# Reading a nanobody's interface with XisI

The target is the bacterial protein XisI: MDTLDNYRRIIKDVLVPYTQIPYSYAAIECKTVFDSENDSYLLVTLGWDGAKRIHGCLVHIDIIDGKIWVQRDDTEDGVTYELEAAGIPKDKIVLAFHPQNVRQHTGYAVA

The starting binder is a nanobody: QLQLVESGGGLVQAGGSLRLSCTASGRMRDAGWFRQGPGKEREFVALISKNARDILYADSVKGRFTISRDNAKNTLYLQMNSLKSEDTAVYYCAARPDDPGDWSDEFYWGKGTRVTVSS

A model of the two together, with the target as the first chain:
């Protein structure tokens, strides 16, 4: 299995369980949107809280030039720790939701 | 729109301590402190995750500064010990809103509080 195929597998394995969590009484669900052709992997929350429409991106991960760009991570515990624990090296993960002057302090890749 | 108000800045002698506070108008996701010294660009100081499990410090403050938060009060803190003249700056609170309807994913900023460390 080549390295990028392994990364794709890890990303999906980390994200899919979030679709199975029944956290909300407000009829909210979480679904995956996986674009393997362009290597974009999203978790989307959607539903209703009474009359209020809920629709948002919980997680957005891209693979860009062999690295894992975490574009958004609004999970409670953070998906980055799970990606690293599953075997993605720190120098292959970019916390893209941080500005440049924060990234250099994270121990992850800057770009 | 998240509003952030810093307090606790002032004049302190080198080796002294100060505690900064930042009160938010609503709940915060990741939140932190940045500072801008005279003639310098704004620089990162510390960041804390929503559940306080992930904390980052700039190397220049590690071991001297402690970031913490009280989510029940929507308040962020920075305890600054062993202050040096190099710590003289305007300190800014920054946070992302914890609001599902806010998609910007950008930091909102306070107006800053001045810290002056004298010898």
């Amino acid at each position: 299995m080549d390295t990028l195929d392994n990364y794709r597998r890890i990303i999906k394995d980390v994200l899919v369980p979030y679709t199975q969590i029944p956290y909300s009484y407000a009829a909210i669900e979480c679904k995956t949107v996986f674009d393997s052709e362009n290597d974009s992997y999203l978790l989307v929350t959607l539903g209703w809280d009474g009359a209020k429409r809920i629709h948002g991106c919980l997680v957005h991960i891209d693979i860009i030039d062999g690295k894992i760009w975490v574009q958004r991570d609004d999970t409670e515990d953070g998906v980055t720790y799970e990606l690293e624990a599953a075997g993605i090296p720190k120098d292959k993960i970019v916390l893209a939701f941080h500005p440049q002057n924060v990234r250099q302090h994270t121990g992850y890749a800057v770009a | 729109q998240l509003q952030l108000v810093e307090s606790g800045g002032g004049l302190v002698q080198a080796g002294g301590s100060l505690r900064l506070s930042c009160t938010a108008s609503g709940r915060m996701r990741d939140a932190g402190w940045f500072r801008q010294g005279p003639g310098k660009e704004r620089e990162f100081v510390a960041l804390i995750s929503k559940n306080a499990r992930d904390i980052l410090y700039a190397d220049s403050v590690k071991g001297r500064f402690t970031i913490s938060r009280d989510n029940a009060k929507n308040t962020l803190y920075l305890q600054m010990n062993s202050l040096k003249s190099e710590d003289t700056a305007v300190y800014y609170c920054a946070a992302r809103p914890d609001d599902p309807g806010d998609w910007s994913d950008e930091f909102y900023w306070g107006k800053g509080t001045r810290v002056t460390v004298s010898s």

All structures and binding effects here are predictions, and none has been measured. Numbering is sequential along each chain and follows no antibody scheme.

One part of the site is charged: target Arg72, Asp74 and Asp77 pair with binder Asp105, Arg29 and Arg53, respectively. Binder Trp103 lies against a target strand at His55 and Gly56, while binder Phe34, Phe44, Leu56 and Phe107 cover target Pro99 and the helix that follows it. Each variant is made by editing the template, meaning the best binder so far.

## The charged patch and its surroundings

Would changing arginine 29 to histidine and aspartate 105 to tyrosine make this binder worse or better? The old residues form salt bridges with target Asp74 and Arg72, respectively. Neither, by prediction, so the template stays. His29 hydrogen bonds to the backbone of target Asp74, while Tyr105 rests against target Arg72, Asp74 and Phe97 and bonds to the Asp73 backbone. These gains may offset losing the salt bridges and binder Phe107's contact with target Pro99.

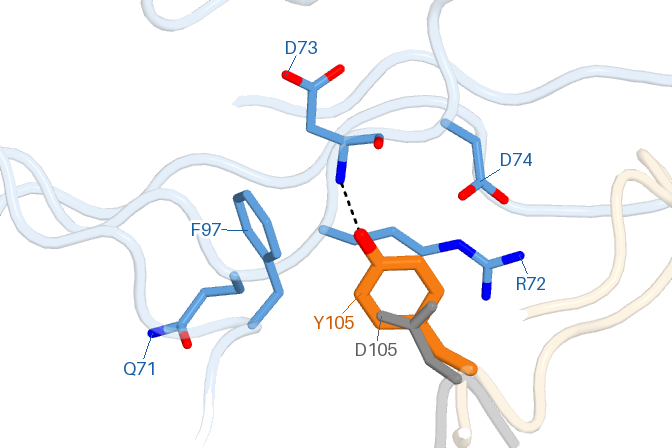
Aspartate 105 to tyrosine, with the old side chain gray, the new one orange, and target residues including Arg72, Asp74 and Phe97 blue. Each close-up shows one of several predicted models, with close polar atoms joined by dashes; some don't hold up in repeat predictions, and the text doesn't count them.

Is binding worse or better with arginine 96 to lysine and aspartate 102 to histidine? Arg96 hydrogen bonds to the backbone of target Phe97, and Asp102 grazes target Arg72. Predicted binding is worse. The variant has no reliable modelled position, so contacts cannot explain why, though lysine may be too short to replace arginine's bond.

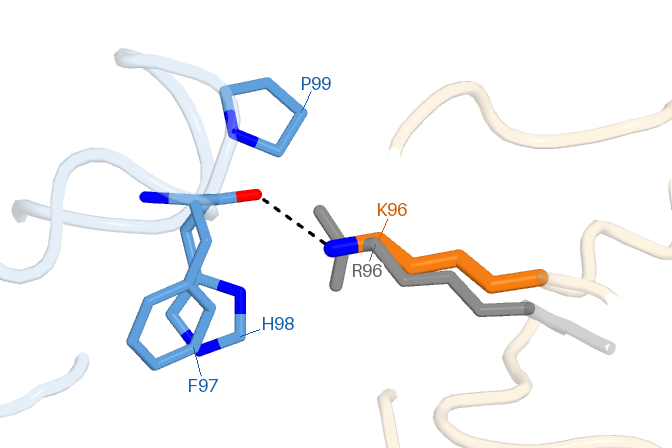
Arginine 96 to lysine, beside target Phe97, His98 and Pro99.

What verdict describes the effect of leucine 56 to glutamine with aspartate 105 to glutamine? Leu56 leans on target Thr106, and Asp105 pairs with target Arg72. Decline is the prediction, and no convincing complex emerges. One edit makes a hydrophobic contact polar and the other removes a charge, so either could be responsible.

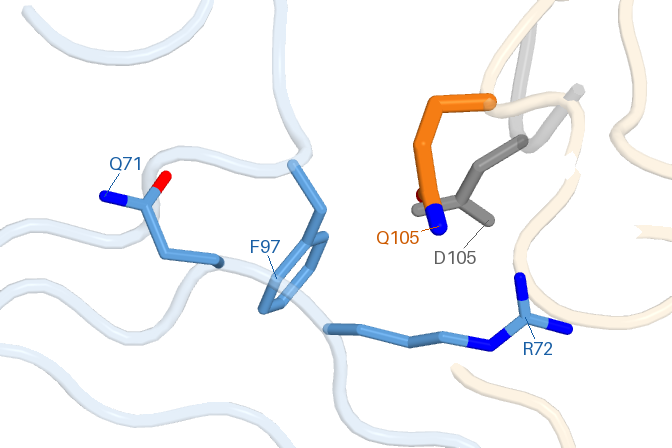
Aspartate 105 to glutamine, near target Gln71, Arg72 and Phe97.

Would aspartate 54 to histidine and tryptophan 103 to histidine weaken or strengthen binding? Asp54 has no lasting partner, while Trp103 covers target His55 and Gly56 and bonds to the His55 backbone. The computed result is about the same, and the template is kept. His103 only brushes the target, but binder His54 bonds to the backbone of target Asp77 and touches target Tyr81, perhaps making up for the smaller ring at 103.

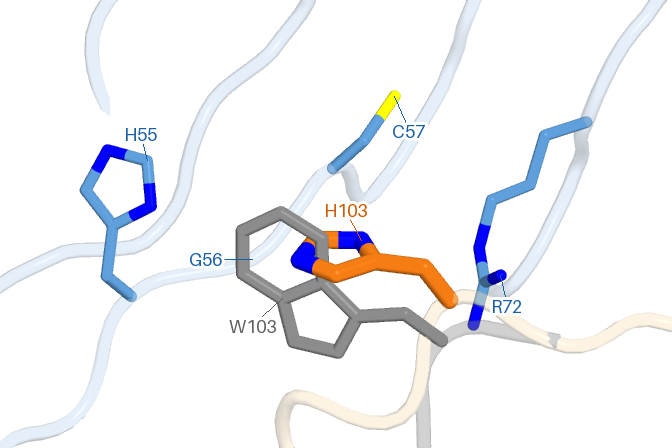
Tryptophan 103 to histidine, by target His55, Gly56, Cys57 and Arg72.

Does binding fare worse or better with arginine 29 to lysine and leucine 56 to glutamine? Arg29 pairs with target Asp74, and Leu56 meets Thr106 on the target helix. Worse, as modelled, with no dependable placement. Both variants carrying Gln56 lose ground, which suggests that the helix prefers a nonpolar neighbor, although neither isolates that edit.

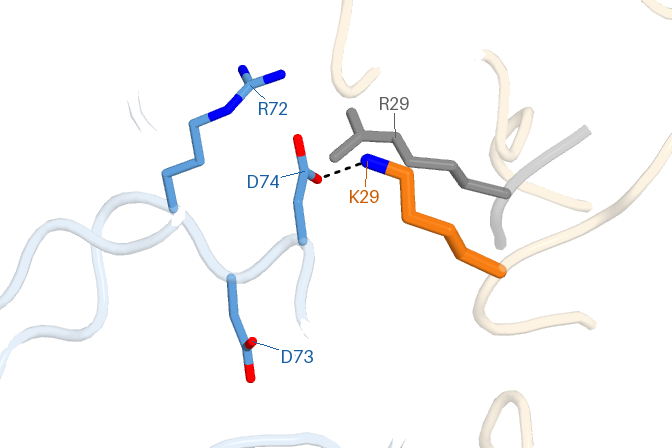
Arginine 29 to lysine, beside target Arg72, Asp73 and Asp74.

What follows from asparagine 51 to tyrosine and phenylalanine 107 to tyrosine? Asn51 bonds to the backbone of target Glu76, and Phe107 sits against target Pro99. Decline, in the prediction. The binding geometry is uncertain, but a bulky ring may fit poorly at 51, and an added hydroxyl at 107 may be costly to bury.

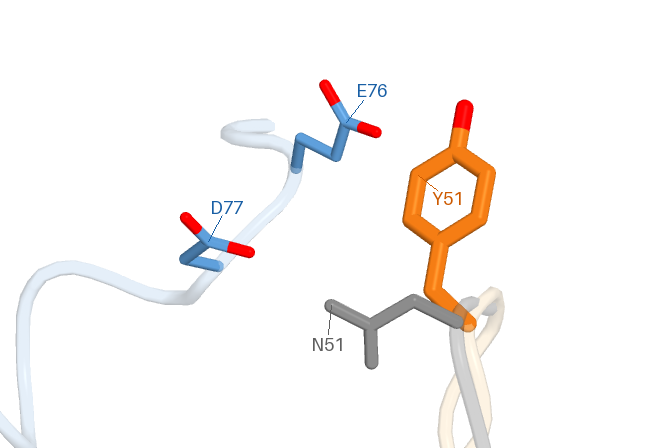
Asparagine 51 to tyrosine, near target Glu76 and Asp77.

## The long binder loop and the target strands

Would arginine 29 to lysine and proline 100 to arginine make a worse binder or a better one? Arg29 pairs with target Asp74 close to the like charge of target Arg72, and Pro100 makes no consistent contact. A better one, by prediction, and it becomes the template.

Lys29 keeps the salt bridge, and Arg100 merely skims target Lys52 and Ile54. The gains lie next door: binder Gly101 and Asp102 make backbone-to-backbone hydrogen bonds with target His55 and Cys57, respectively, and Asp102 pairs with target Arg72. Binder Asp98 also no longer sits near the like charge of target Asp74. Replacing proline may let the loop settle along the strand, though the effects of the two edits cannot be separated.

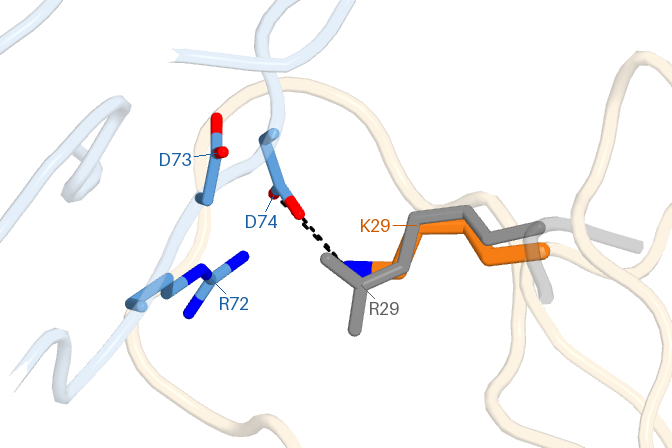
Arginine 29 to lysine, with target Arg72, Asp73 and Asp74.

Is binding weaker or stronger with aspartate 99 to asparagine and aspartate 105 to asparagine? Asp99 has no regular partner, and in this template Asp105 touches target Arg72 while lying near the negative target Asp74. Predicted binding is stronger, so both edits join the template. Asn99 still makes no lasting contact, and Asn105 stays against target Arg72. A neutral side chain of similar size plausibly keeps the fit while easing repulsion, even though binder Asp102 now lies near target Asp74.

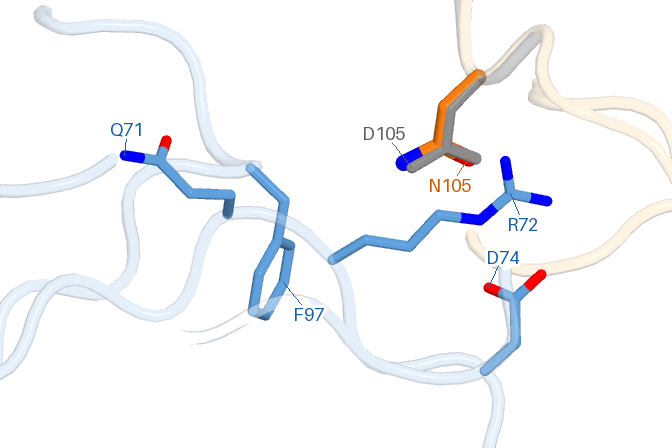
Aspartate 105 to asparagine, among target Arg72, Asp74 and Phe97.

Which word sums up asparagine 105 to glutamate with phenylalanine 107 to leucine? The old residues rest on target Arg72 and Pro99, respectively. Decline, predicted to be large, with no trustworthy complex to inspect. Glutamate may bring back repulsion from target Asp74, and leucine lacks the flat aromatic face that stacks well on proline.

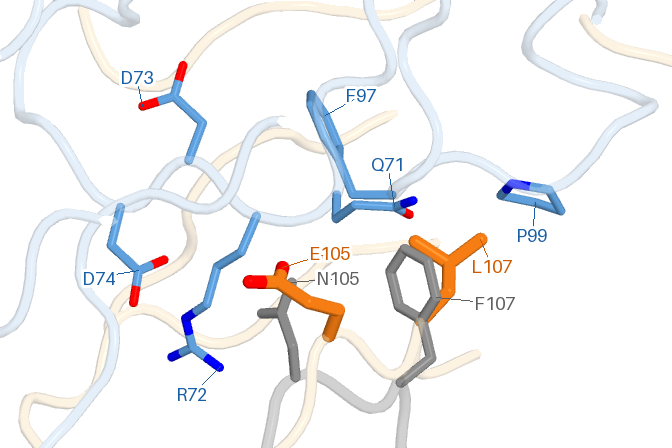
Asparagine 105 to glutamate and phenylalanine 107 to leucine, near target Arg72, Asp74 and Pro99.

Would leucine 47 to phenylalanine and tryptophan 103 to methionine hurt binding or help it? Leu47 lightly touches target His98 and Val102. Trp103 now nestles among target Leu42, Val44, His55, Gly56 and Cys57, with hydrogen bonds to target His55 and Arg72. They are predicted to hurt it badly, and the binder cannot be placed with confidence. Methionine offers neither tryptophan's broad ring nor its ring NH, and phenylalanine may crowd position 47.

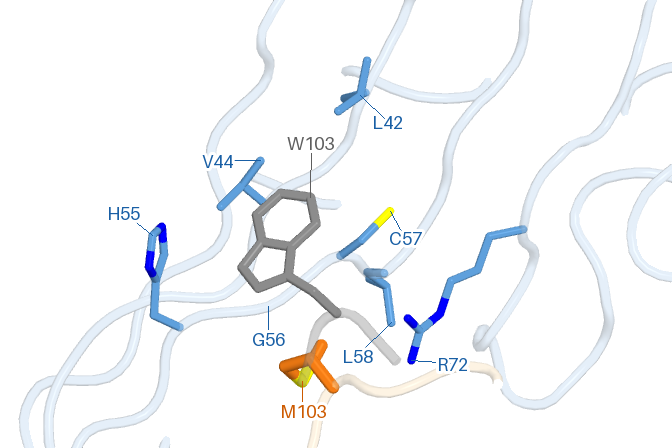
Tryptophan 103 to methionine, with the variant laid onto the template's pose by target Leu42, Val44 and His55.

Is binding worse or better with glycine 101 to serine and serine 104 to arginine? The old residues hydrogen bond through their backbones to target His55 and Arg72, respectively. The prediction is worse. Neither new residue holds a steady contact, and binder Asp102 loses its bond to target Cys57 and its salt bridge with target Arg72. The edits probably alter the loop's shape, which is how a side chain can undo a backbone contact.

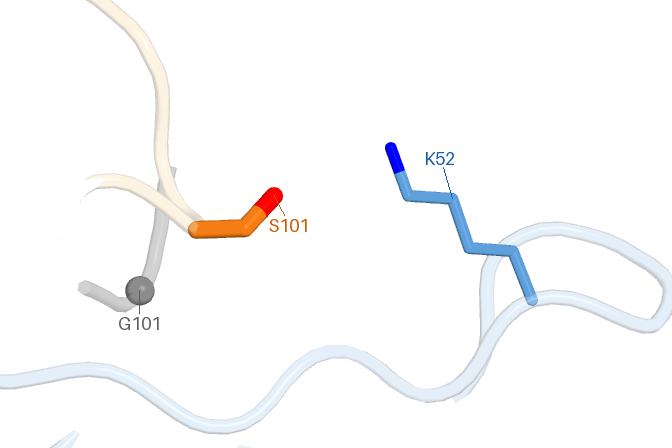
Glycine 101 to serine near target Lys52, with the template laid onto the variant's pose.

What verdict fits aspartate 30 to serine with aspartate 102 to valine? Asp30 just reaches target His98, while Asp102 bonds to the backbone of target Cys57 and pairs with target Arg72. Decline, and a steep one as computed. No clear arrangement emerges, but valine cannot form a salt bridge, and its branching may distort the loop.

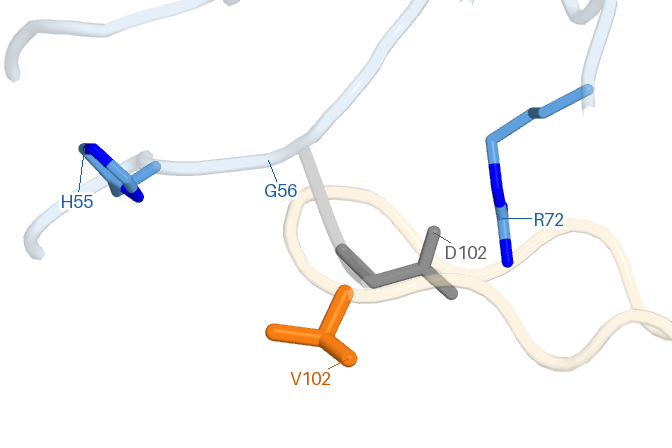
Aspartate 102 to valine, by target His55, Gly56 and Arg72.

Would leucine 47 to histidine and tryptophan 103 to valine leave the binder worse off or better? Leu47 grazes target His98 and Val102, and Trp103 spreads across the target strands. Far worse off, by prediction, with no credible placement. Valine is probably too small to cover tryptophan's surface, though position 47 again changes alongside it.

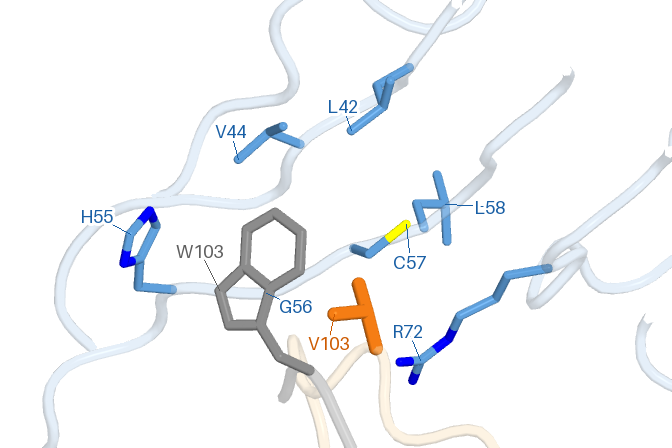
Tryptophan 103 to valine, with the variant laid onto the template's pose by target Leu42, Val44 and Cys57.

Does binding fall or rise with arginine 96 to lysine and glycine 101 to serine? The old residues bond to the target backbone at Phe97 and His55, respectively. Predicted binding falls sharply, and the complex is too uncertain to read. Each edit has appeared in another unfavorable pair, which casts suspicion on both without isolating either.

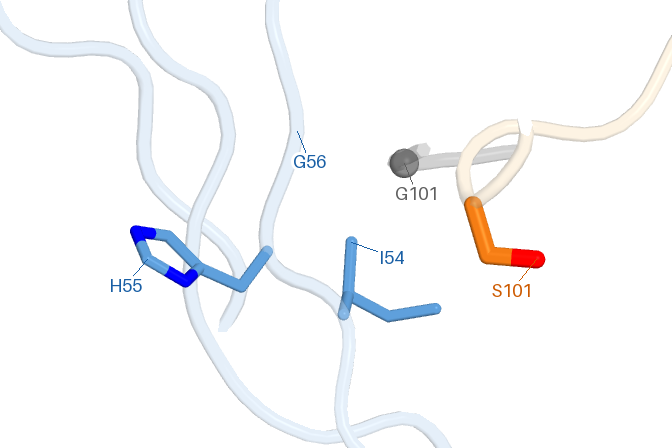
Glycine 101 to serine, with the variant laid onto the template's pose along target Ile54, His55 and Gly56.

## The target's acidic loop

What comes of lysine 29 to tryptophan and aspartate 30 to leucine? Lys29 forms a salt bridge with target Asp74, and Asp30 brushes target His98. Decline, modelled as severe. There are no dependable new contacts to examine, but large hydrophobic groups seem a poor match for such a charged surface.

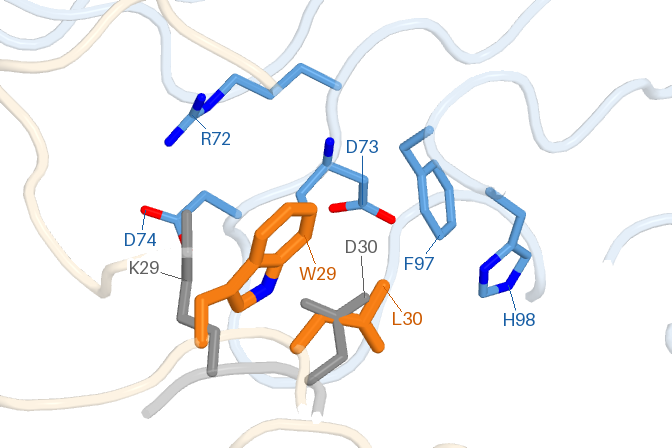
Lysine 29 to tryptophan and aspartate 30 to leucine, near target Arg72, Asp74 and His98.

Would asparagine 51 to glutamine and phenylalanine 107 to tyrosine make binding worse or better? Asn51 bonds to the backbone of target Glu76, and Phe107 covers target Pro99. Much worse, by prediction, and the binder's position is unresolved. Both edits are chemically modest, yet an extra carbon could misalign a hydrogen bond, and Tyr107 now features in a second unfavorable variant.

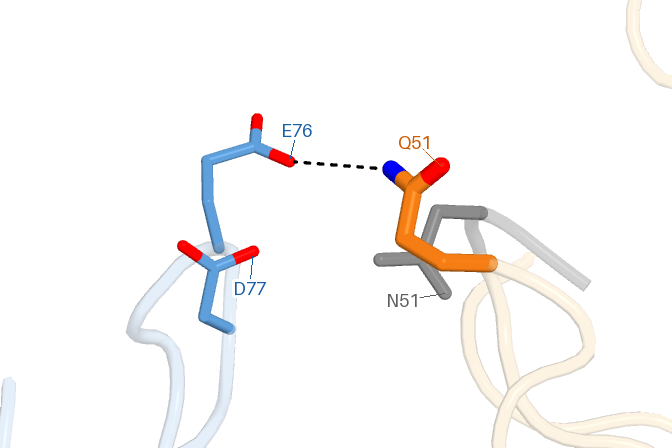
Asparagine 51 to glutamine, beside target Glu76 and Asp77.

## Around target His55 and Arg72

Is binding poorer or better with aspartate 102 to tyrosine and tryptophan 103 to tyrosine? Asp102 holds target Cys57 and Arg72, while Trp103 lies over target Leu42, Val44 and His55 through Cys57. Predicted binding is far poorer.

The binder shifts, bringing Tyr102 against target Ile28 and Ile54, and Tyr103 against target Lys52. Binder Lys50 gains a salt bridge with target Glu76, but binder Lys29 loses its bridge to target Asp74, and binder Asn51 its bond to target Glu76. The new contacts apparently do not repay the loss of the original fit.

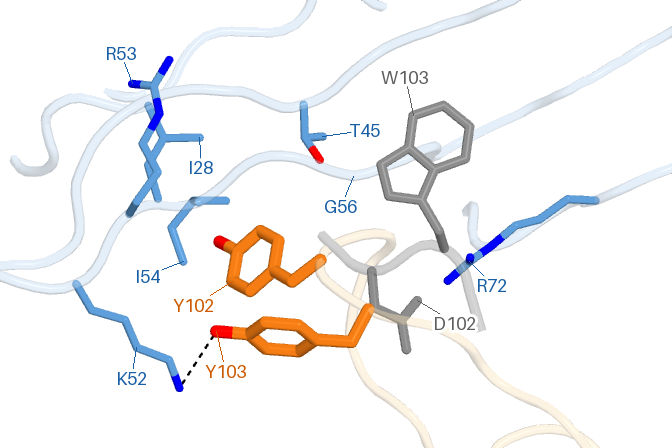
Aspartate 102 and tryptophan 103 each to tyrosine, with the template laid onto the variant's pose by target Ile28, Lys52 and Ile54.

Which word captures asparagine 105 to tryptophan with phenylalanine 107 to glutamine? Asn105 touches target Arg72, and Phe107 touches target Pro99. Decline, a large one by prediction, with no reliable structure. An aromatic ring at 105 is tolerated in the earlier tyrosine variant, so the cause may be tryptophan's greater bulk or the loss of Phe107.

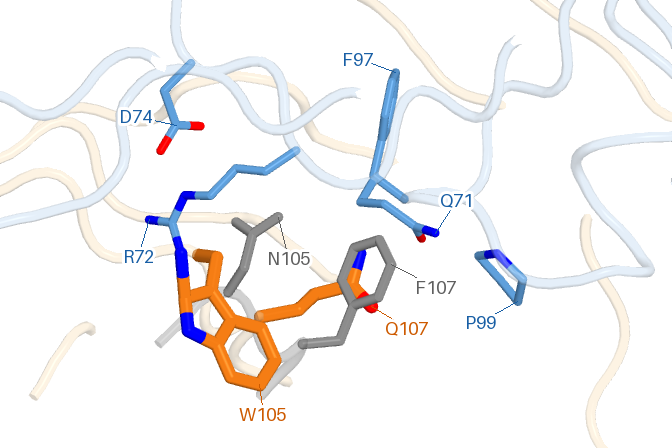
Asparagine 105 to tryptophan and phenylalanine 107 to glutamine, near target Arg72, Phe97 and Pro99.

Would arginine 100 to proline and glycine 101 to asparagine make this binder worse or better? In the current template Arg100 forms a salt bridge with target Asp49, and Gly101 bonds to the backbone of target His55. Better, as predicted, and this variant becomes the template.

Pro100 only skims target His55 through Cys57, while Asn101 hydrogen bonds to the backbone of target Arg53 and His55. Binder Asp102 gives up its bond to target Cys57 and its salt bridge with target Arg72, but also escapes the like charge of target Asp74. Asparagine's amide may reach backbone groups that serine cannot. Proline's return shows that it can suit this loop, perhaps depending on its neighbors.

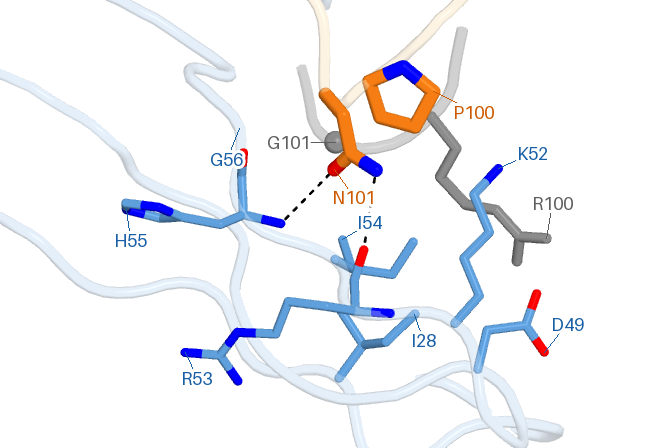
Arginine 100 to proline and glycine 101 to asparagine, by target Asp49, Arg53 and His55.

## The whole interface

The best design overall is this one: QLQLVESGGGLVQAGGSLRLSCTASGRMKDAGWFRQGPGKEREFVALISKNARDILYADSVKGRFTISRDNAKNTLYLQMNSLKSEDTAVYYCAARPDNPNDWSNEFYWGKGTRVTVSS

It differs from the start at Lys29, Asn99, Asn101 and Asn105. It is predicted to bind far better than the starting nanobody, with moderate confidence in the modelled interface.

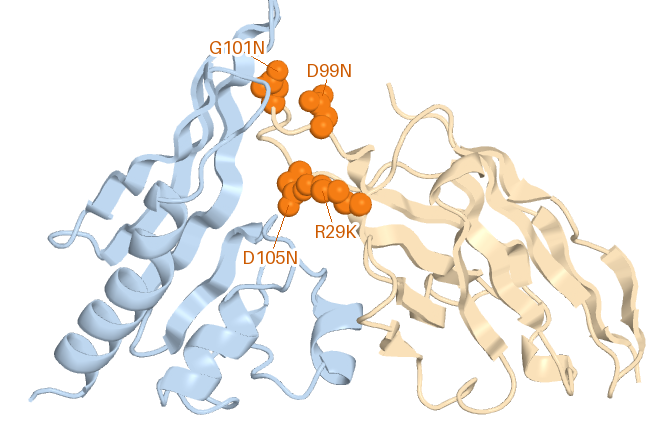
The final complex, with the target pale blue, the binder pale orange, and side chains that differ from the start as orange spheres.

On the target strands, the predictions favor a broad aromatic ring, binder Trp103, against target Val44 and His55 through Cys57, with the amide of binder Asn101 bonding to the backbone nearby. Beside target Arg72 they favor small polar residues, binder Asp102 and a neutral Asn105. The acidic loop suits positive side chains, with binder Lys29 at target Asp74 and binder Arg53 at target Glu76 and Asp77, along with the short amide of binder Asn51.

Elsewhere, the favored design keeps binder Arg96 on the backbone of target Phe97 and binder Phe107 on target Pro99. Hydrophobic side chains cover the target helix, supplied by binder Leu56 and the untested Phe34 and Phe44.

Because the edits come in pairs, the cautions are inferences. The predictions discourage replacing binder Phe107 or Asp102, shrinking Trp103 without a compensating contact, enlarging Asn51, shortening Arg96, making position 56 polar, putting serine at 101, and placing bulky hydrophobic groups at 29 and 30.